# Mutating a minibinder against Phlebotomus salivary protein 15b

The target was salivary protein 15b from Phlebotomus.

Target sequence: MKYLGLALISAVFLIGTCQAETPSQKCEEKYKENAERKACIHHCKYQYYGFIDVNYNIAQPEIRKFSNVLMDYGVVDRSKKRELKKVMHDCAKKIKKEARTGDHWLNCRTSIDYYRCVLTSKLIGPQRFDKAIQDYDKTISV

Starting binder: MTKQERKEYLTKIYEKQEKKLLAKIDVVFNQKAAAFKQIRAYKAEGSPDAKKQVKKLWKKLDALEATHQALVDKLVPVNQKKEELANQ

Predicted starting complex, target first:
């Protein structure tokens, strides 16, 4: 009896949630069964945000999106746009080589290192940075 | 000591701490990059010994990852204190 009720609830929940997930919820569910999943959860989220592409590339469209989000949420003043984009470009260049080998688990770790490189820039108040990304996540349905 | 003199003194202390932590973060990042490069090389080789080396390097990478995160966690409050001082 309890076993059947749990199975029905799980099936209904899976069907009913496909239209209301944030990137965080979607990516955490996708990788919940993997031992090394944290890095790939981070990449999955950053892909949905548009900060990195599906092939682990960080080009001008991804830098434009990321910088706009940080400026829109007040993490970095718009007068510093050029400096912010340069930080993101330099961070992307530093780690870009590692993202091109086809090893999914190694390539996923690239997104966390990109995040850390940007976070530790002198332009960034780190508390405001993490909160801005959390708030942006909530605005996206996937 | 005046409020301005105390502010300048504390700012110099936090700037010194920031510089040390950023240098350590750079070292750990380079160690991780070297480990990534070694893993990719051994995977391309593909021998049974290479597979053993890949497992060893993944354990090393996990330790470096923990060190990297710990350094970032130490830097965050230093940067917060610097920002608070700048706003006084």
């Amino acid at each position: 009896m309890k076993y059947l009720g749990l199975a029905l609830i799980s099936a209904v929940f899976l069907i009913g949630t496909c239209q209301a997930e944030t990137p965080s919820q979607k990516c955490e569910e996708k990788y919940k069964e993997n031992a090394e999943r944290k890095a790939c959860i981070h990449h999955c989220k950053y892909q949905y945000y548009g900060f990195i592409d599906v092939n682990y590339n960080i080009a001008q469209p991804e830098i434009r999106k990321f910088s706009n989000v940080l400026m829109d949420y007040g993490v970095v003043d718009r007068s510093k746009k050029r400096e912010l984009k340069k930080v993101m470009h330099d961070c992307a260049k530093k780690i870009k080589k590692e993202a091109r080998t086809g090893d999914h688990w190694l390539n996923c770790r690239t997104s966390i290192d990109y995040y850390r490189c940007v976070l530790t820039s002198k332009l960034i108040g780190p508390q405001r940075f993490d909160k801005a990304i959390q708030d942006y996540d909530k605005t996206i349905s996937v | 000591m005046t409020k301005q003199e105390r502010k300048e003194y504390l700012t110099k202390i936090y700037e010194k701490q920031e510089k040390k932590l950023l240098a350590k973060i750079d070292v750990v990042f380079n160690q991780k990059a070297a480990a990534f490069k070694q893993i990719r090389a051994y995977k391309a080789e593909g021998s049974p010994d290479a597979k053993k080396q890949v497992k060893k390097l993944w354990k090393k990478l996990d330790a470096l990852e923990a060190t990297h995160q710990a350094l970032v966690d130490k830097l965050v409050p230093v940067n917060q204190k610097k920002e608070e001082l700048a706003n006084q």

All structures and binding outcomes here were predicted by computation rather than measured.

## Round 1

The starting binder served as the first template, meaning the best design so far. Its phenylalanine 29 went to aspartate and arginine 40 to glutamine, both in helix 1. Phe29 had rested against target Lys94, Ile95 and Asp113, while Arg40 had formed a salt bridge and a backbone hydrogen bond with target Glu98 and touched Thr101 and Leu106.

When these mutations were made, predicted binding went down sharply. The variant could not be placed reliably. Swapping a ring for a carboxylate beside target Asp113 plausibly cost packing and added repulsion, though either mutation could have been responsible.

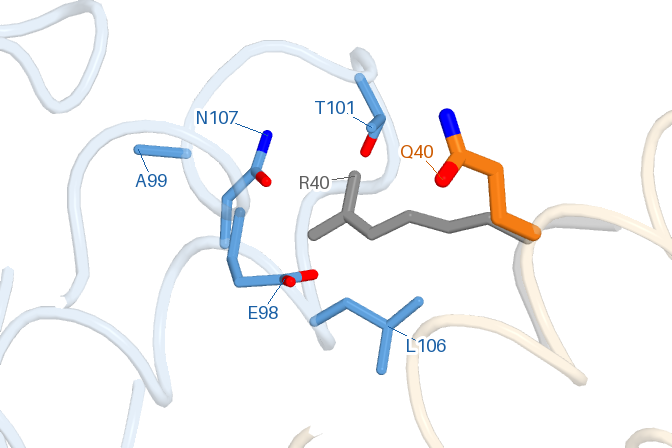
Arginine 40 to glutamine, overlaid on the template's pose, with the old side chain gray, the new one orange and target residues including Glu98, Thr101 and Leu106 blue. Dashes in these pictures mark polar contacts in a single prediction; the text counts only contacts that most of the models share.

## Round 2

Binder glutamate 18, which had only grazed target Lys122 from helix 1, was mutated to valine.

As far as predicted binding went, this was highly detrimental. No dependable binding mode emerged. The faint original contact did not explain so large a drop, although valine's short reach and modest helix propensity may have contributed.

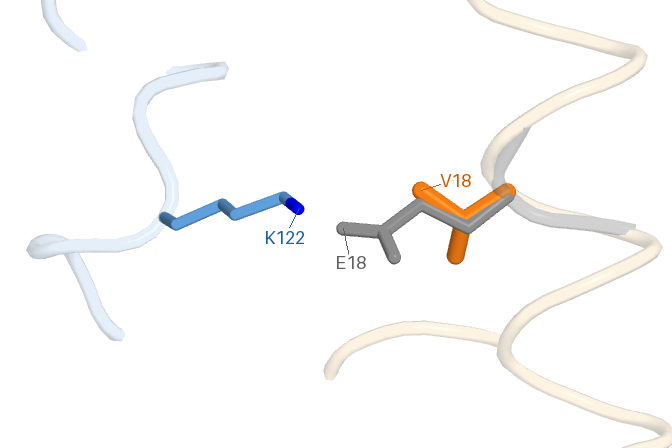
Glutamate 18 to valine, overlaid on the template's pose near target Lys122.

## Round 3

The binder's phenylalanine 36 went to leucine and leucine 61 to isoleucine. Phe36, in helix 1, had lain against target Leu106 and Arg109. Leu61, in helix 2, had lacked a consistent partner.

Per the model, the pair probably lowered affinity a great deal. The complex was too uncertain to read contacts from. Both swaps preserved hydrophobicity, so shape may have mattered, but neither could be singled out.

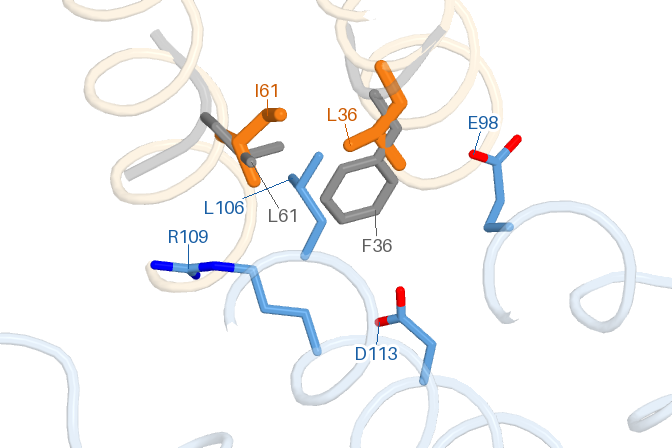
Phenylalanine 36 to leucine and leucine 61 to isoleucine, overlaid on the template's pose near target Leu106 and Arg109.

## Round 4

In binder helix 2, glutamate 65 and glutamine 80 were both mutated to tyrosine. Glu65 had formed a salt bridge with target Arg116 while sitting near the like-charged Asp113. Gln80 had just brushed target Gln127.

Through these mutations, computed affinity fell steeply. No trustworthy pose remained. Tyrosine could not replace the charge pairing with target Arg116, which was one plausible cause.

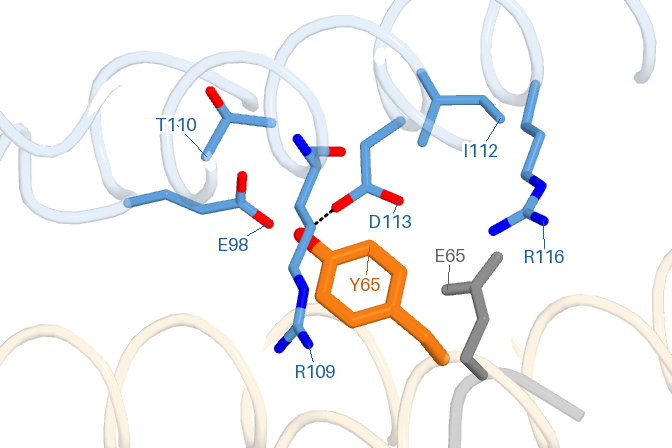
Glutamate 65 to tyrosine near target Arg109, Asp113 and Arg116.

## Round 5

Binder arginine 40 and lysine 43 both went to histidine. These helix 1 residues had formed salt bridges with target Glu98 and Asp103, respectively.

By the prediction, this was likely a major setback. The binder's position became uncertain. Histidine is shorter and mostly uncharged at neutral pH, so the double swap may have left too little positive charge facing this acidic stretch.

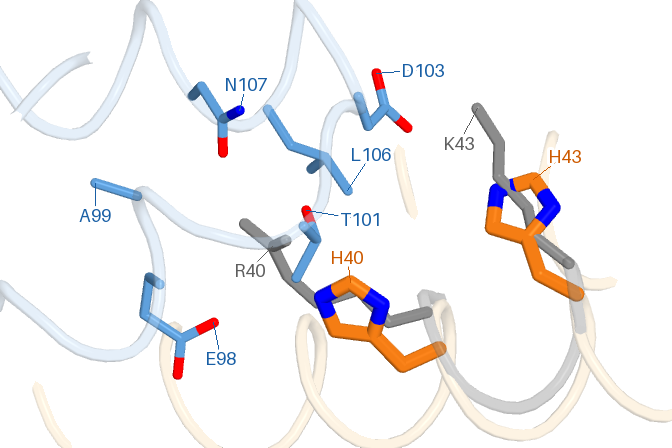
Arginine 40 and lysine 43 to histidine, overlaid on the template's pose near target Glu98 and Asp103.

## Round 6

The binder was changed by leucine 22 to tyrosine in helix 1 and aspartate 62 to glutamate in helix 2. Leu22 had skimmed target Thr120. Asp62 had paired with target Arg109, close to the like-charged Glu36.

What followed for modelled binding was severe impairment. With no reliable arrangement to inspect, the cause stayed open, though both replacements were larger and might have crowded the interface.

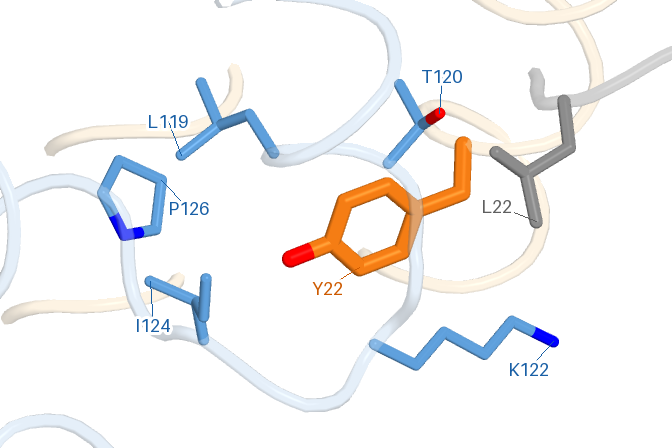
Leucine 22 to tyrosine near target Leu119, Thr120 and Lys122.

## Round 7

Binder arginine 40 and glutamine 80 were each mutated to tyrosine. Arg40 had engaged target Glu98, Thr101 and Leu106, whereas Gln80 had hardly reached target Gln127.

With these mutations, predicted binding went down. Tyr40 leaned on target Arg100, and Tyr80 on target Gln127. That packing apparently did not repay the loss of the arginine's contacts, including its salt bridge and hydrogen bond.

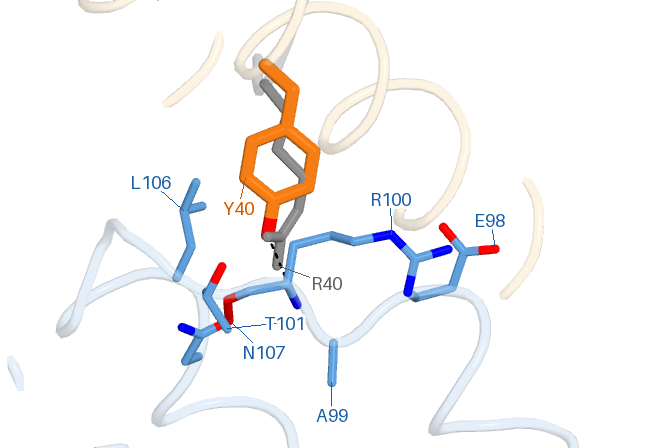
Arginine 40 to tyrosine near target Glu98, Arg100 and Leu106.

## Round 8

In binder helix 1, leucine 22 went to phenylalanine and lysine 43 to glutamine. Leu22 had made glancing contact with target Thr120, and Lys43 a salt bridge with target Asp103.

For computed binding, the combination was strongly detrimental. It gave no credible placement. Both variants with a ring at position 22 had now fared badly, suggesting limited room there, but each carried a second mutation.

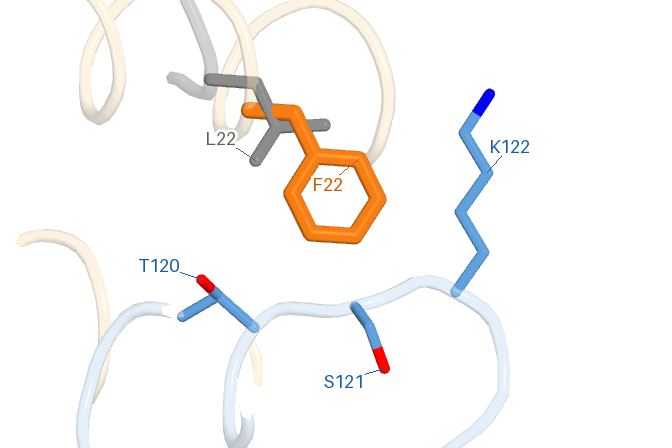
Leucine 22 to phenylalanine near target Thr120, Ser121 and Lys122.

## Round 9

The binder's glutamate 18 went to arginine and leucine 75 to valine. Glu18 had grazed target Lys122, and Leu75, in helix 2, had rested on target Thr120.

Per the model, these mutations probably boosted affinity greatly, and the variant became the template. Arg18 hydrogen-bonded to the backbone of target Thr120 and lay along Lys122, while Val75 kept the Thr120 contact. Elsewhere, binder Glu65 gained contact with target Arg109, and binder Arg40 left target Leu106. A long hydrogen-bond donor reaching the loop backbone seemed a reasonable explanation, although the valine's share was not isolated.

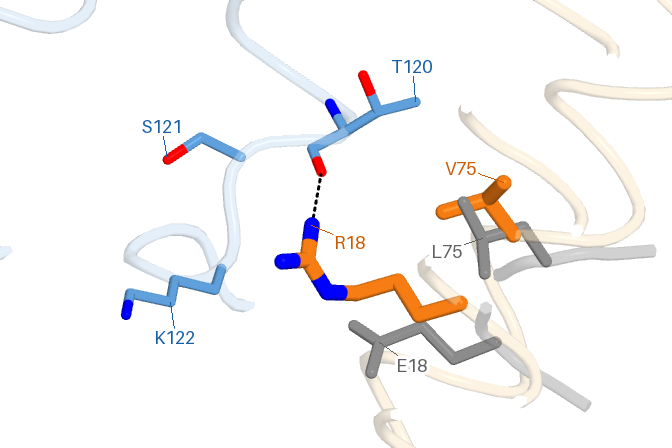
Glutamate 18 to arginine and leucine 75 to valine near target Thr120, Ser121 and Lys122.

## Round 10

On the new template, phenylalanine 29 went to serine and glutamate 65 to glutamine. Phe29 had covered target Lys94, Ile95 and Asp113. Glu65 had touched target Arg109 and paired with Arg116, near Asp113.

Through this pair of changes, expected affinity fell a long way. The binder had no well-defined position. Losing the ring's nonpolar surface, the charge facing target Arg116, or both could have accounted for it.

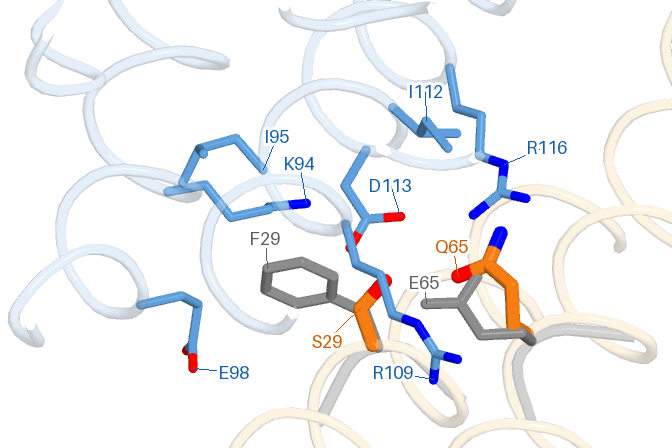
Phenylalanine 29 to serine and glutamate 65 to glutamine, overlaid on the template's pose near target Lys94, Ile95 and Arg116.

## Round 11

Alanine 33 in binder helix 1 was mutated to arginine. Its methyl group had scarcely reached target Glu98.

This was likely an improvement in predicted binding, and it was carried into the template. Arg33 lay against target Glu98, formed a salt bridge with it and hydrogen-bonded to the Lys94 backbone. As the only mutation, it earned the credit, presumably by spanning a gap and bringing a complementary charge.

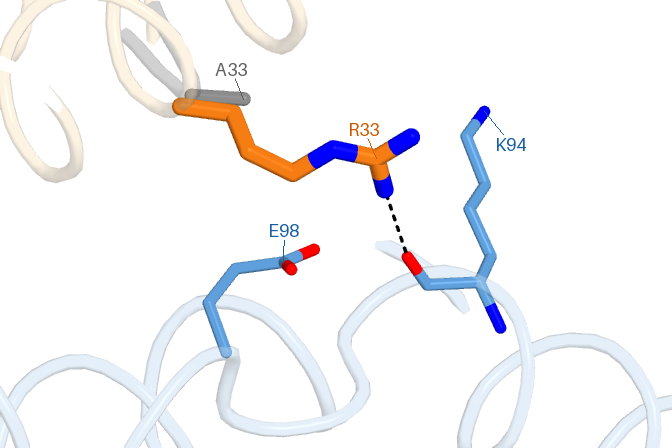
Alanine 33 to arginine near target Lys94 and Glu98.

## Round 12

The binder was changed by leucine 61 to tryptophan. In this template, Leu61 had been resting against target Arg109.

What followed for predicted binding was essentially no net effect, so the template stayed. Trp61 kept the same partner. Binder Gln80 gained a hydrogen bond to the target's Gln127 backbone, but binder Ile39 lost target Leu106, and binder Arg33 approached the like-charged target Lys97. These shifts may have cancelled out.

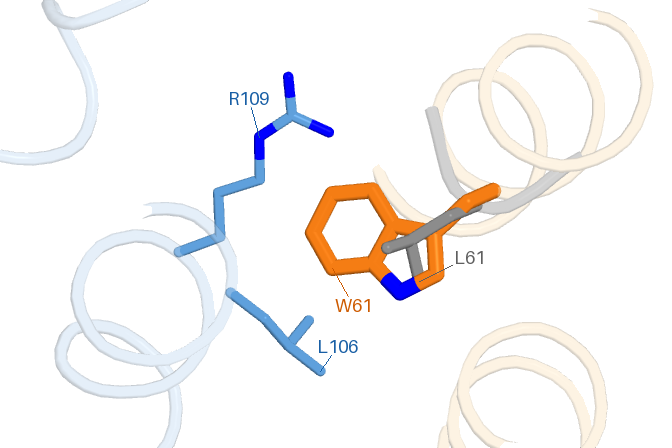
Leucine 61 to tryptophan near target Leu106 and Arg109.

## Round 13

Binder lysine 43 went to tyrosine and asparagine 79 to threonine. Lys43 had paired with target Asp103, and Asn79, in helix 2, had sat against target Pro126.

Once both mutations were made, modelled binding went down heavily. No convincing complex was obtained. The lost charge or a branched side chain fitting poorly beside target Pro126 might have been responsible, but the two could not be separated.

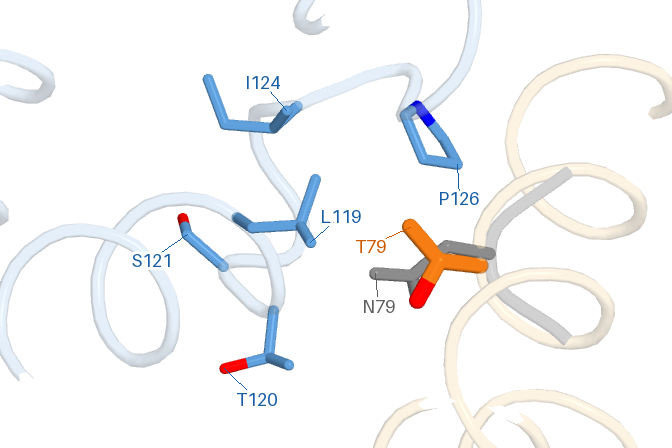
Asparagine 79 to threonine, overlaid on the template's pose near target Thr120, Ser121 and Pro126.

## Round 14

In binder helix 2, valine 75 went to threonine and glutamine 80 to leucine. Val75 had contacted target Thr120, while Gln80 had lightly brushed target Pro126 and Gln127.

As far as computed binding went, this was very detrimental. Neither new residue held a lasting contact, binder Arg18 lost target Lys122, and binder Leu61 lost target Arg109. Threonine put a hydroxyl in place of a methyl, which may have loosened the packing, though the leucine could also have contributed.

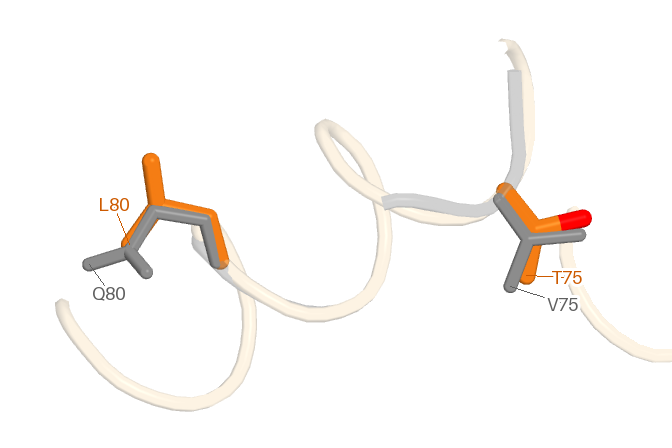
Valine 75 to threonine and glutamine 80 to leucine, with the old binder overlaid on the new pose and no target residue close enough to draw.

## Round 15

The binder's arginine 18 went to tyrosine and lysine 43 to histidine. In this template, Arg18 had lain along target Lys122, and Lys43 had paired with target Asp103.

Per the model, the mutations probably did little to affinity, and the template was kept. Tyr18 touched target Lys122 and hydrogen-bonded to the Thr120 backbone, while His43 only grazed target Asp103. Target Lys122 also gained a salt bridge with binder Glu15 and a like-charged neighbor in binder Lys82, and binder Arg40 lost target Thr101. Gains around position 18 may have offset the missing salt bridge, or that bridge may have mattered little.

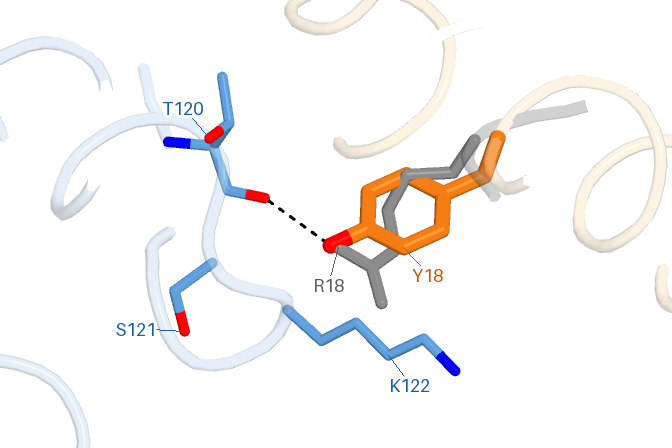
Arginine 18 to tyrosine near target Thr120, Ser121 and Lys122.

## Round 16

Binder asparagine 79, which had rested on target Pro126, was mutated to glutamate.

Through this single change, predicted affinity fell. Glu79 still touched target Pro126, and the only contact lost was the distant one between binder Arg40 and target Thr101, so the contacts explained little. Possibly the nearby loop backbone suited an amide, which can donate hydrogen bonds, better than a carboxylate.

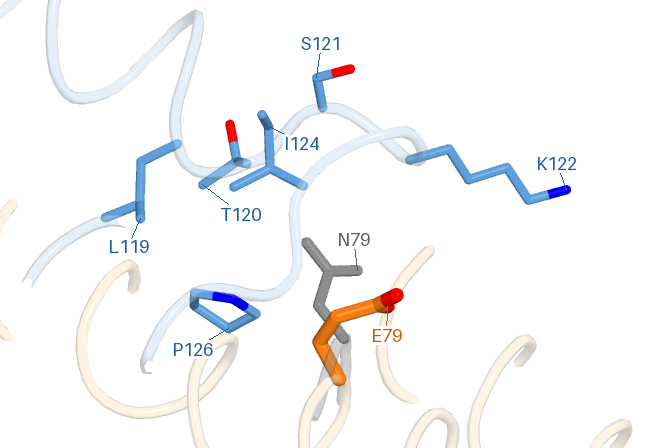
Asparagine 79 to glutamate near target Thr120, Ser121 and Pro126.

## Round 17

Binder phenylalanine 29 went to tryptophan and glutamine 80 to methionine. Phe29 had sat against target Lys94, Ile95 and Asp113, and Gln80 at the fringe of target Pro126 and Gln127.

The pair was likely a setback for modelled binding. Trp29 kept the old partners and added target Glu98, and Met80 settled against target Pro126 and Gln127, but binder Ile39 lost target Leu106. The bigger ring may have nudged helix 1 out of place, although its effect was not isolated.

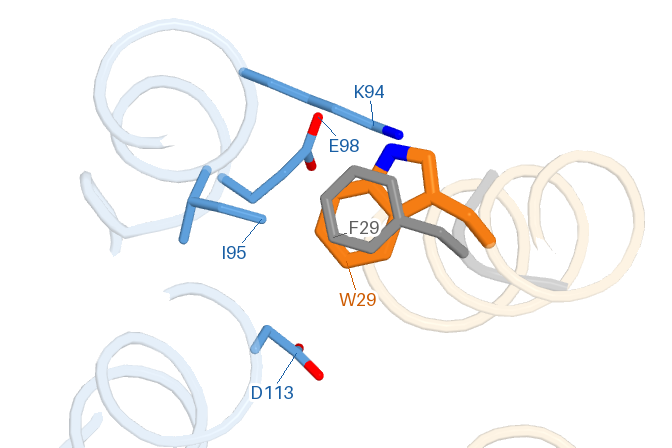
Phenylalanine 29 to tryptophan near target Lys94, Ile95, Glu98 and Asp113.

## Round 18

The binder was changed by arginine 33 to lysine and phenylalanine 36 to alanine. Arg33 had made a salt bridge with target Glu98 and a hydrogen bond to the Lys94 backbone. Phe36 had leaned on target Leu106.

What followed for predicted binding was enhancement, and the variant became the template. Lys33 lay against target Glu98 without either polar interaction, and Ala36 only skimmed target Glu98 and Leu106. Meanwhile, binder Arg40 regained target Leu106, and binder Trp58 reached target Arg37. The mutated residues' own contacts did not explain the gain, but less bulk may have let their neighbors seat better.

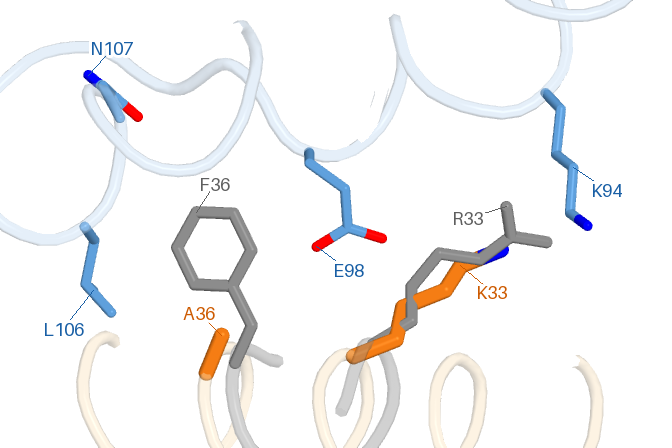
Arginine 33 to lysine and phenylalanine 36 to alanine near target Lys94, Glu98 and Leu106.

## The best design and what the target wanted

The round 18 variant was the best overall: MTKQERKEYLTKIYEKQRKKLLAKIDVVFNQKKAAAKQIRAYKAEGSPDAKKQVKKLWKKLDALEATHQALVDKVVPVNQKKEELANQ

It differed from the start by glutamate 18 to arginine, alanine 33 to lysine, phenylalanine 36 to alanine and leucine 75 to valine. Its predicted binding was far better, and its interface was modelled with confidence.

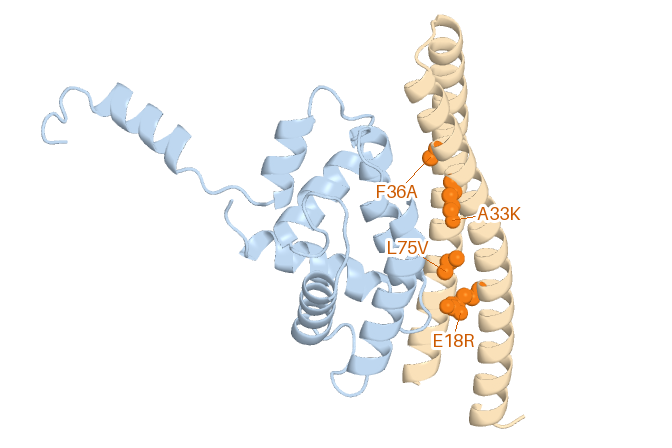
The whole final complex, with the target pale blue, the binder pale orange and side chains that differ from the start as orange spheres.

Along binder helix 1, the predictions favored a long hydrogen-bond donor at position 18 to reach the target's Thr120 backbone and Lys122. Arginine served, and tyrosine appeared workable. They also favored phenylalanine at 29 against target Lys94 and Ile95, and a long basic residue at 33 beside target Glu98, best as lysine together with alanine at 36. Binder Asp26, Lys32 and Lys43 complemented target Lys94, Asp113 and Asp103, respectively, while binder Ile39 and Arg40 covered target Leu106.

Along helix 2, the favored design met target arginines with acids: Asp62 with Arg37, Glu65 with Arg109 and Arg116, and Glu83 with Arg128. Binder Trp58, Leu61, Val72, Val75 and Val76 supplied nonpolar packing, and binder Asn79 hydrogen-bonded to the backbone of target Thr120 and Ser121. Several positions in both helices were never varied, so their roles rested on the modelled structure alone.

The clearest things to avoid, by the predictions, were valine at binder position 18 and glutamate at 79, each tested alone. Paired mutations argued more tentatively against rings at 22, threonine at 75, and replacing Phe29, Arg40 or Glu65. Overall, the predictions favored reach, complementary charge and a close fit over added aromatic bulk.